Student: A phenylalanine sits on the face of our target, a DUF1127 domain-containing protein from Paracoccaceae. What does a minibinder make of it and its surroundings?

The target sequence: MRERLQSVFARWRSLKEIEALSERDLSDIGLSRAEVIDFVQMPVDSPRRLAAMAEIFGLTEAELRAEHEAYLDLLRNCGHCGARRACSETLAHADQARPADCGFCPNAAEYAARAALKAQAAR

The starting binder: QSEKTRAEIEKAKKMLEEMIEEAKEASPEAAIILESAKHRFKKGPIDPSTFFRKLRRLIRIFFRRQ

Modelled complex:
């Protein structure tokens, strides 16, 4: 309860603080203002959903995080996702799910492409 | 001094990694920002105190209550 209220107030204050940062400040840290805003506004379970969906395709979270900029792109897509109900239903039965069942996911094509490359490298 | 500068950089790297681990449980978005900052820190020669001053301003976004 207290943590939920803190998250709401922190998020609102965070947007005000993001507006106050210069582009140089953000560049020195390695992020754009738009990226920071997206991460502040994403549902907090987005990293968890991303990792669970990728596992359906045979990818580990560690593999995804190895390519930092690509990982951020995947995370931003997940944070803007409009198919959360389908995602939740699929993840509720993740051990029975197949990549073909994940067409709703905005990252599905990228997960499939990476899984194909991983399978090719294993030969 | 060259050895002092290296020690400061290593201390900063350790502190950043500790901040990342702490943030993962409390604020996933802060952890993502800290990991991006870690990546940026590895790419270039930036003064550790300047880097952390700017990073602290950004991190206040997620942890500040007042």
């Amino acid at each position: 309860m207290r943590e939920r209220l803190q998250s709401v107030f922190a998020r609102w204050r965070s947007l005000k603080e993001i507006e106050a940062l210069s582009e140089r400040d953000l560049s020195d840290i390695g992020l754009s203002r738009a990226e920071v805003i997206d991460f502040v506004q994403m549902p907090v379970d987005s990293p968890r959903r991303l990792a669970a969906m990728a596992e359906i395709f045979g990818l580990t979270e560690a593999e995804l995080r190895a390519e930092h900029e690509a990982y951020l792109d995947l995370l931003r897509n997940c944070g803007h996702c409009g198919a959360r109900r389908a995602c939740s239903e699929t993840l509720a039965h993740a051990d029975q799910a197949r990549p073909a069942d994940c067409g709703f996911c905005p990252n599905a094509a990228e997960y499939a492409a990476r899984a194909a490359l991983k399978a090719q490298a294993a030969r | 001094q060259s050895e002092k500068t290296r020690a400061e950089i290593e201390k900063a790297k350790k502190m950043l990694e500790e901040m990342i681990e702490e943030a993962k449980e409390a604020s996933p978005e802060a952890a993502i920002i800290l990991e991006s900052a870690k990546h940026r820190f590895k790419k270039g020669p930036i003064d550790p105190s300047t880097f952390f001053r700017k990073l602290r301003r950004l991190i206040r976004i997620f942890f500040r209550r007042q």

Tutor: That ring is the target's Phe39, and the binder's Ile32 rests on it. The binder's second and third helices form the interface, with salt bridges to the target's Glu17, Asp25, Asp28 and Arg65. Every structure and binding effect here is a computer prediction, not a measurement.

Student: Does mutating the binder with S36T and R65M strengthen binding?

Tutor: Yes, it is predicted to, and both mutations stay. Ser36 touches the target's Leu31; threonine, with its extra methyl, also reaches the target's Leu72 and hydrogen-bonds to its His68. Met65 meets the target's Ala10, where arginine had no stable partner. The whole binder shifts too, so the credit cannot be divided.

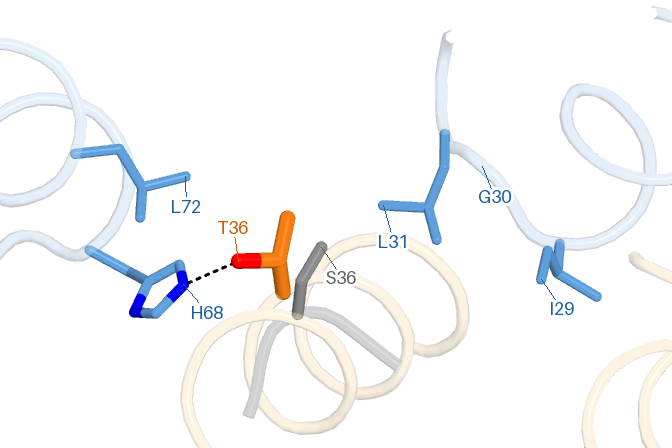
S36T near the target's Leu31, His68 and Leu72, with the old side chain gray, the new one orange and target residues blue. In every panel, a dashed line is a polar contact in that particular model; the text goes by what most predictions agree on, which may be fewer bonds.

Student: How do R40K and L58I change affinity?

Tutor: They probably lower it, so we discard them. Arg40 hydrogen-bonds to the target's Gly30 backbone and pairs with its Glu35 and Glu69, while Leu58 only grazes the target. The mutant has no reliable placement, but lysine may be unable to reproduce arginine's spread of hydrogen bonds.

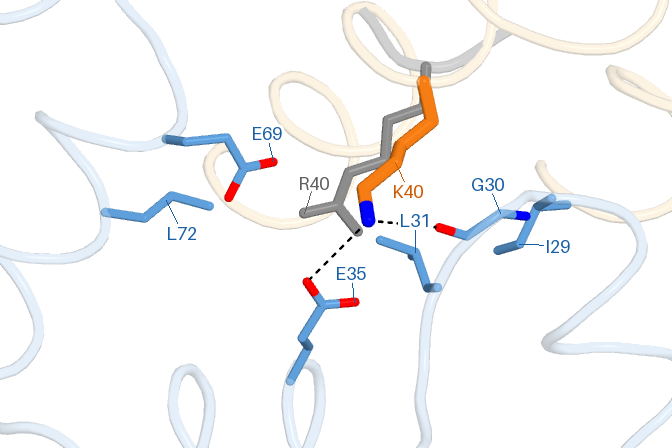
R40K beside the target's Gly30, Glu35 and Glu69.

Student: Does the P28V, I33T mutant retain less affinity than the best design so far?

Tutor: No, it is predicted to hold more, and it takes over. Val28 settles against the target's Pro47, where proline had no lasting contact. Thr33 largely gives up isoleucine's packing on the target's Val36 and Phe39, but the binder's Leu58 and Phe62 now cover that valine, perhaps compensating.

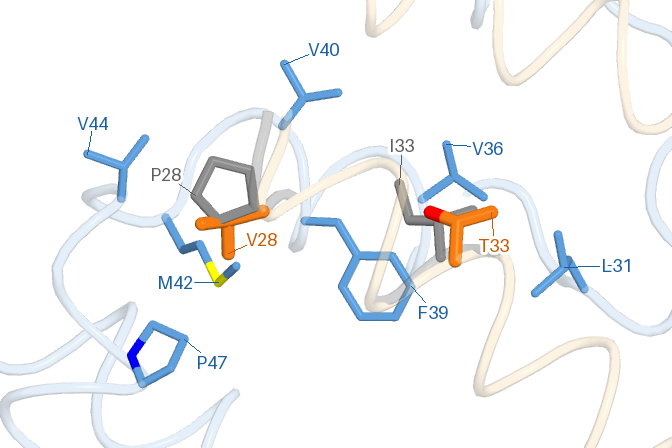
P28V and I33T with the target's Val36, Phe39 and Pro47.

Student: Briefly, what should R57F, R64M and M65Q do to binding?

Tutor: They are expected to diminish it greatly, and are dropped. The binder's Arg57 and Arg64 pair with the target's Asp25 and Glu17, and Met65 lies on its Ser14 and Val40. No dependable pose emerges, though removing positive charges opposite acids is a plausible cause.

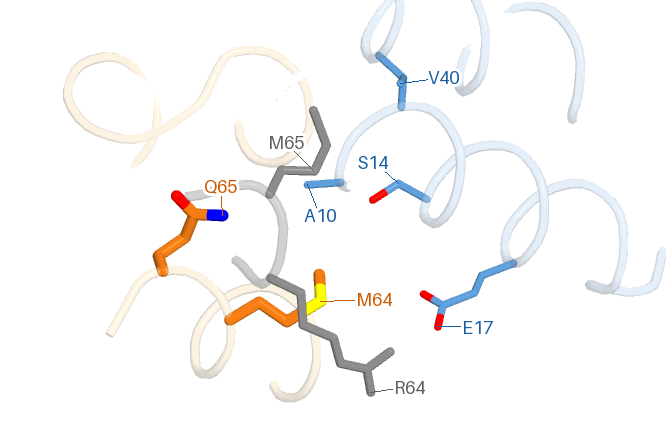
R64M and M65Q, overlaid on the earlier pose, near the target's Ser14, Glu17 and Val40.

Student: Do E35D, F51Y and K54R strengthen binding?

Tutor: No, predicted binding gets far weaker, so none stays. The binder's Glu35 pairs with the target's Arg65, Phe51 rests on the target's Ile29, and Lys54 bridges its Asp25 and Asp28. The charges survive, so altered reach or the added hydroxyl may matter, but the mutant's position is too uncertain to tell.

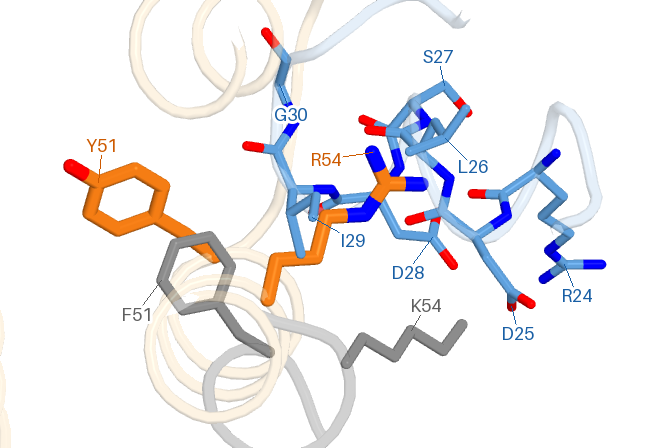
F51Y and K54R, overlaid on the earlier pose, by the target's Asp25, Asp28 and Ile29.

Student: How do F51Y and R57A affect affinity?

Tutor: They probably lower it sharply, again without a trustworthy pose, and we leave them. Alanine cannot keep Arg57's salt bridge to the target's Asp25, and tyrosine may bring a hydroxyl into the greasy contact with its Ile29. Both positions have changed in earlier losing mutants, but neither alone.

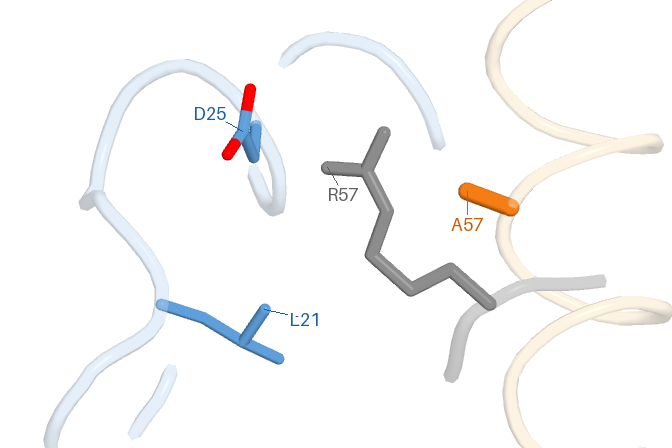
R57A, overlaid on the earlier pose, opposite the target's Leu21 and Asp25.

Student: Does the E29H, E35Q mutant retain less affinity?

Tutor: No, the prediction gives it more, and it becomes the best design so far. The binder's Glu29 only brushes the target, whereas His29 hydrogen-bonds to the backbone of the target's Phe39 and Met42 and packs against its Met42 and Val44. Ile32 also gains the target's Tyr71 and Leu72. Gln35 forfeits the salt bridge to the target's Arg65, which appears dispensable.

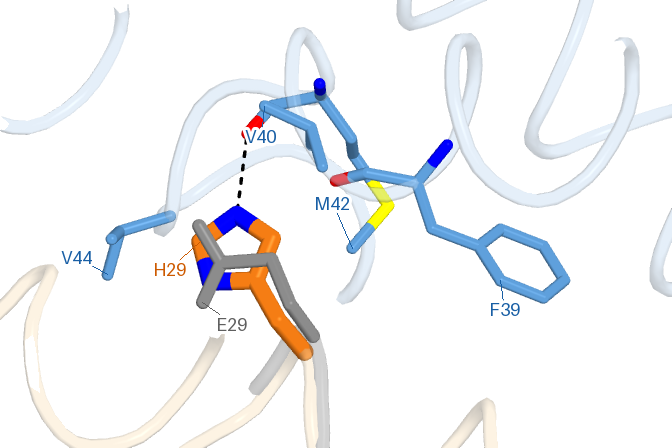
E29H among the target's Phe39, Val40, Met42 and Val44.

Student: What is the expected effect of I32L and Q35G?

Tutor: They are expected to diminish binding severely, so we reject them. Leu32 keeps the target's Phe39, Leu72 and Leu75 but trades its Tyr71 for Met42, and Thr36 loses the target's Leu72. Gln35 had little contact to lose, though glycine could destabilize the binder's helix.

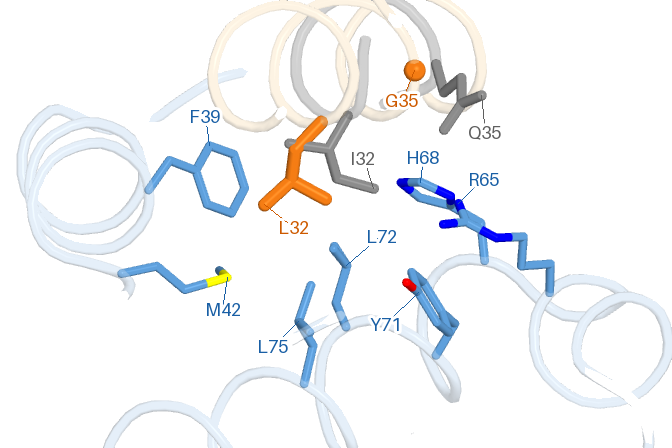
I32L and Q35G facing the target's Phe39, His68, Tyr71 and Leu72.

Student: Do T50R and F62I strengthen binding?

Tutor: Yes, in the model, and both are kept. Thr50 has no regular partner, while Arg50 forms a salt bridge with the target's Asp28, despite the target's Arg24 nearby. Ile62 keeps phenylalanine's contact with the target's Val40 but releases its Phe39, which His29 now packs against. Either mutation could be responsible.

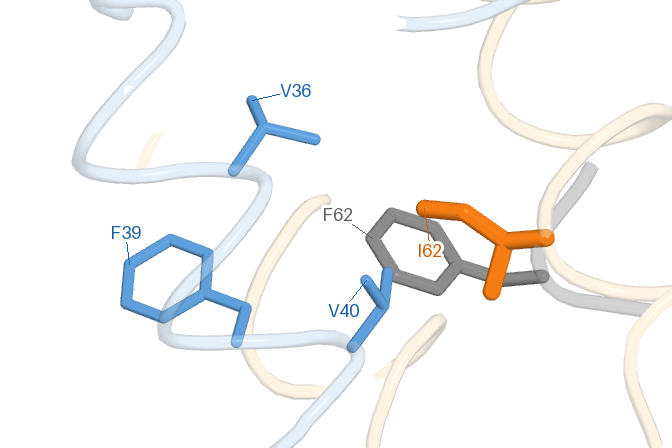
F62I near the target's Val36, Phe39 and Val40.

Student: How do E17D, G44N and R64K change affinity?

Tutor: They probably raise it, and all are carried forward. The binder's positions 17 and 44 make no persistent target contact before or after, and Lys64 preserves arginine's salt bridge to the target's Glu17. Those contacts don't explain the gain, although elsewhere Ile46 and Arg50 settle on the target's Asp28 and Arg57 pairs with its Asp25.

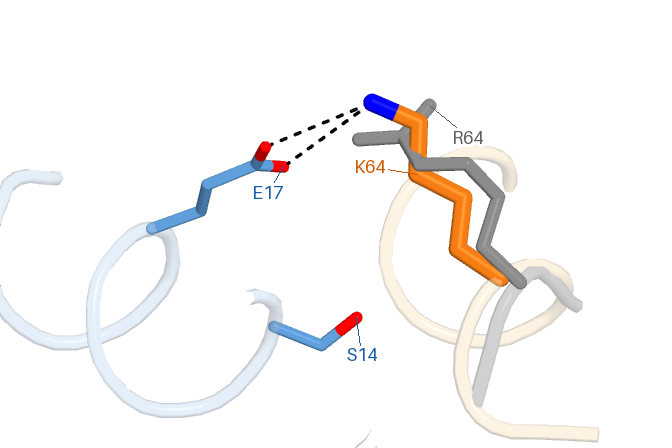
R64K beside the target's Ser14 and Glu17.

Student: Does the H39S, S49K mutant retain less affinity?

Tutor: No, it is predicted to retain about the same, so the best design so far stands. His39 lies against the target's His68 and Glu69; the smaller serine keeps only His68, while Thr36 gains a backbone hydrogen bond with that histidine. Position 49 stays clear of the target.

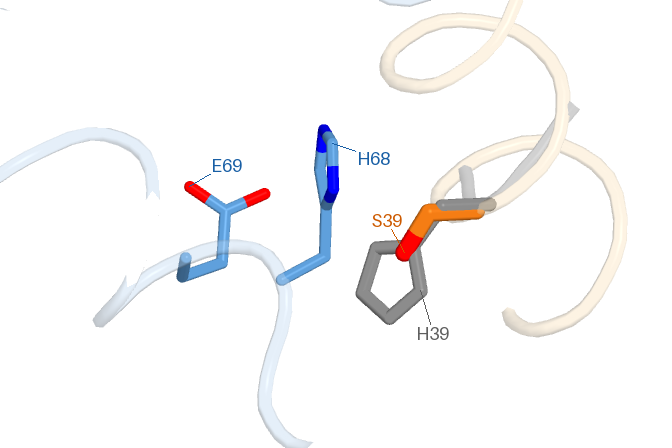
H39S next to the target's His68 and Glu69.

Student: In short, what should T33Y, L58N and K64T do?

Tutor: They are expected to diminish binding heavily, and are set aside. Tyr33 packs more than threonine did, against the target's Ile29, Leu31 and Phe39. But polar Asn58 loses leucine's contact with the target's Val36 and sits against its oily Leu21 and Ile29, probably a poor match. Thr64 also abandons the salt bridge to the target's Glu17.

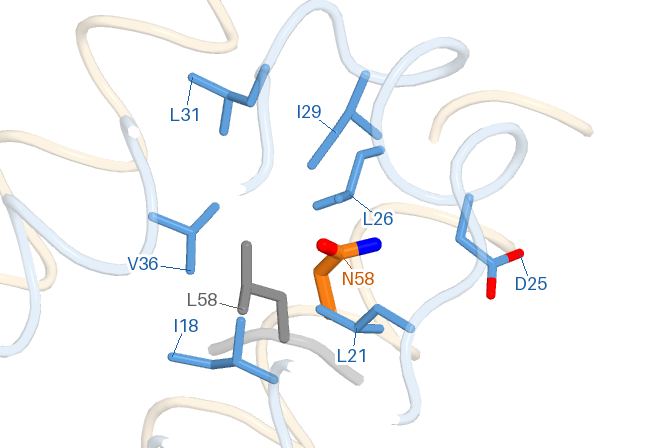
L58N amid the target's Leu21, Ile29 and Val36.

Student: Do E3A and K11E strengthen binding?

Tutor: No, predicted binding stays about the same, so we don't adopt them. Both sit on the binder's first helix, and neither the old nor the new side chains engage the target.

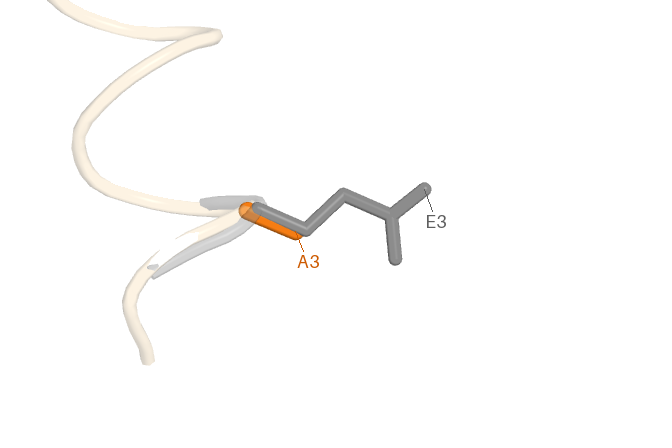
E3A, with no target residue close enough to draw.

Student: What do I32F and T36E do to affinity?

Tutor: They probably lower it a great deal, so neither is kept. Phe32 leaves the target's Phe39, Tyr71 and Leu72, lying instead on its Met42, Pro47 and Leu75. Glu36 loses threonine's hydrogen bond to the target's His68 and brings negative charge near the target's Glu35, which likely repels it.

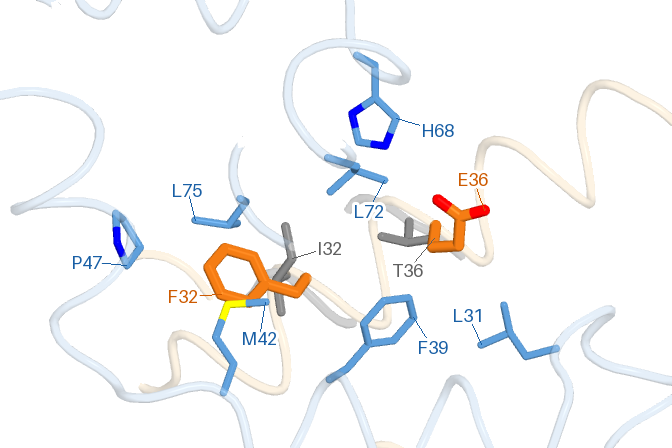
I32F and T36E with the target's Leu31, Phe39, Met42 and His68.

Student: Does the H39E, K64Y mutant retain less affinity?

Tutor: Yes, less is predicted, and we pass over it. Glu39 keeps the target's His68 but loses its Glu69. Serine did likewise without evident cost, so suspicion falls on the new negative charge or on Tyr64, which gives up the salt bridge to the target's Glu17 and merely skims its Ala10 and Ser14.

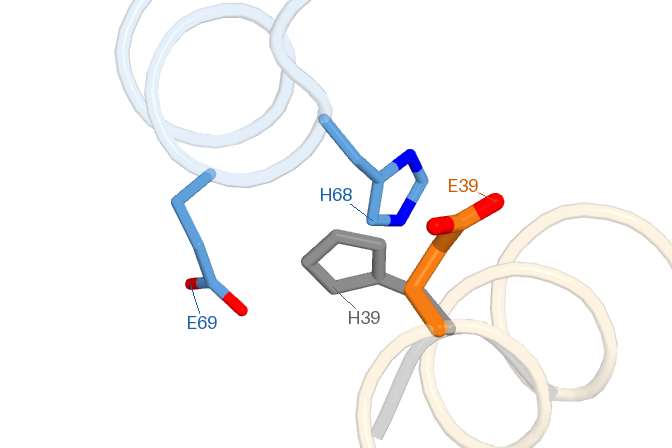
H39E opposite the target's His68 and Glu69.

Student: What effect is expected from Q35F, L55T and M65L?

Tutor: They are expected to diminish binding, and are discarded. Phe35, like glutamine, hardly reaches the target, and Thr55 loosens leucine's hold on the target's Ile29. Met65 spans the target's Arg11, Ser14, Leu15 and Val40, whereas branched Leu65 lies by its Arg13, Ser14 and Glu17. Lost hydrophobic packing is a reasonable explanation.

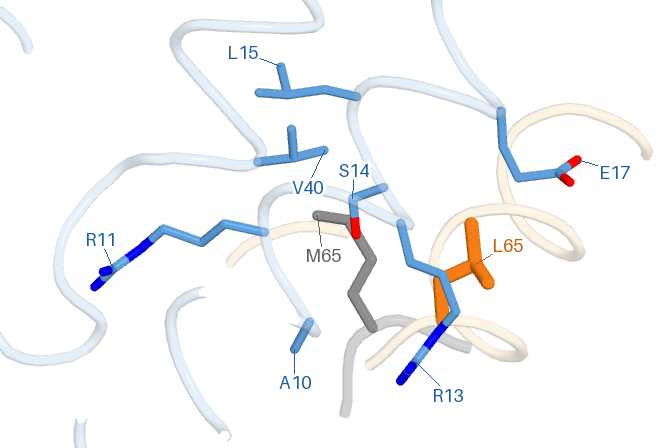
M65L near the target's Arg11, Ser14, Leu15, Glu17 and Val40.

Student: Do R40L and L55R strengthen binding?

Tutor: No, modelled binding gets much weaker, with no credible pose, so both go. Leucine cannot supply Arg40's bonds to the target's Gly30, Glu35 and Glu69, and Arg55 puts a charge where leucine covered the target's Ile29. Either mismatch might suffice.

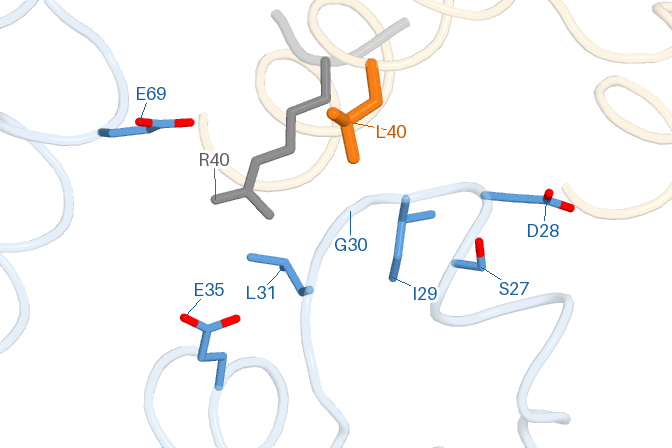
R40L by the target's Gly30, Glu35 and Glu69.

Student: How do I32F and K64E change affinity?

Tutor: They probably lower it, and we keep neither. This time Phe32 touches the same target residues as isoleucine, though Val28 and His29 lose contacts, perhaps nudged by its bulk. Glu64 replaces attraction to the target's Glu17 with likely repulsion.

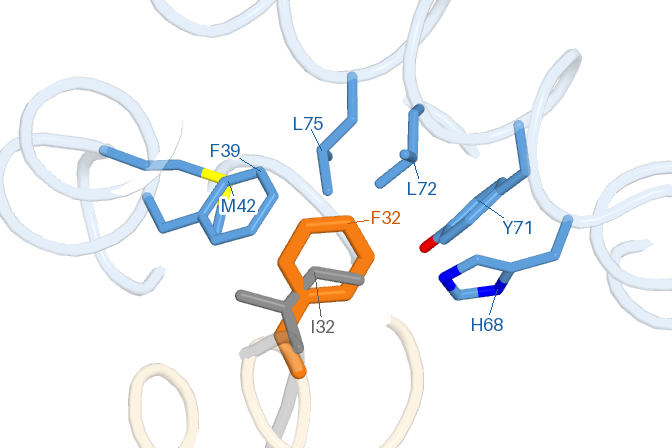
I32F against the target's Phe39, Tyr71, Leu72 and Leu75.

Student: Does the R40M, F51I mutant retain less affinity?

Tutor: Yes, far less by prediction, so it is rejected. Methionine has length but lacks Arg40's charge and hydrogen-bond donors, and isoleucine removes the ring resting on the target's Ile29. With no convincing placement, these explanations remain inferences.

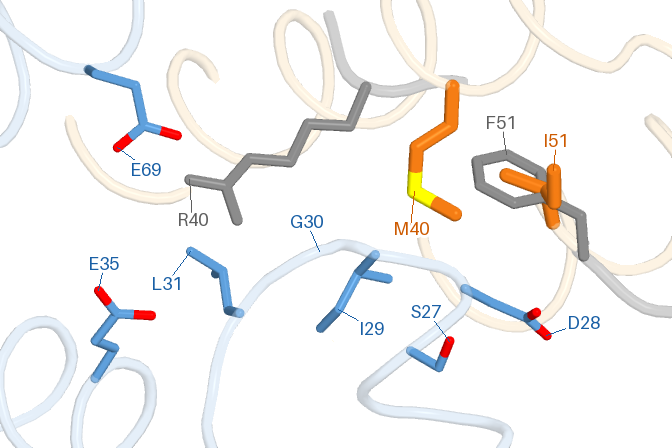
R40M and F51I near the target's Ile29, Gly30, Glu35 and Glu69.

Student: Which design is best overall?

Tutor: The one carrying S36T, R65M, P28V, I33T, E29H, E35Q, T50R, F62I, E17D, G44N and R64K. It is predicted to bind far better than the start, with a confidently modelled interface.

Its sequence: QSEKTRAEIEKAKKMLDEMIEEAKEASVHAAITLQTAKHRFKKNPIDPSRFFRKLRRLIRIIFKMQ

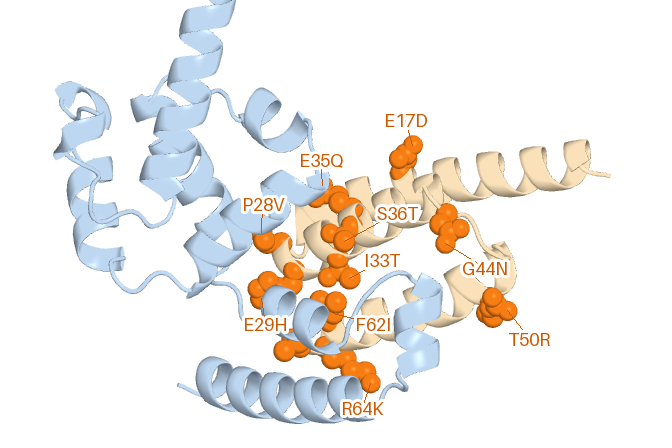
The final complex, target pale blue and binder pale orange, with side chains that differ from the start as orange spheres.

Student: So what does this target want from a binder?

Tutor: The predictions favor hydrophobic packing bordered by positive charge. On the binder's second helix, they favor Ile32 against the target's Phe39, Tyr71, Leu72 and Leu75, with Val28 on its Pro47, His29 bonding to its backbone and Thr36 bonding to its His68. Arg40 serves the target's Gly30, Glu35 and Glu69, and every mutant replacing it, even with lysine, fares worse.

On the third helix, they favor nonpolar Phe51, Leu55 and Leu58 around the target's Ile29, Ile61 on its Ile18 and Leu21, and Ile62 and Met65 at its Val40. The binder's Arg50, Lys54 and Arg57 meet the target's Asp25 and Asp28, while lysine or arginine at 64 meets its Glu17.

They disfavor acids at binder positions 36 and 64, polar groups at 51, 55 and 58, and leucine or phenylalanine at 32. Since the mutations always come in combinations, each single-position preference is tentative.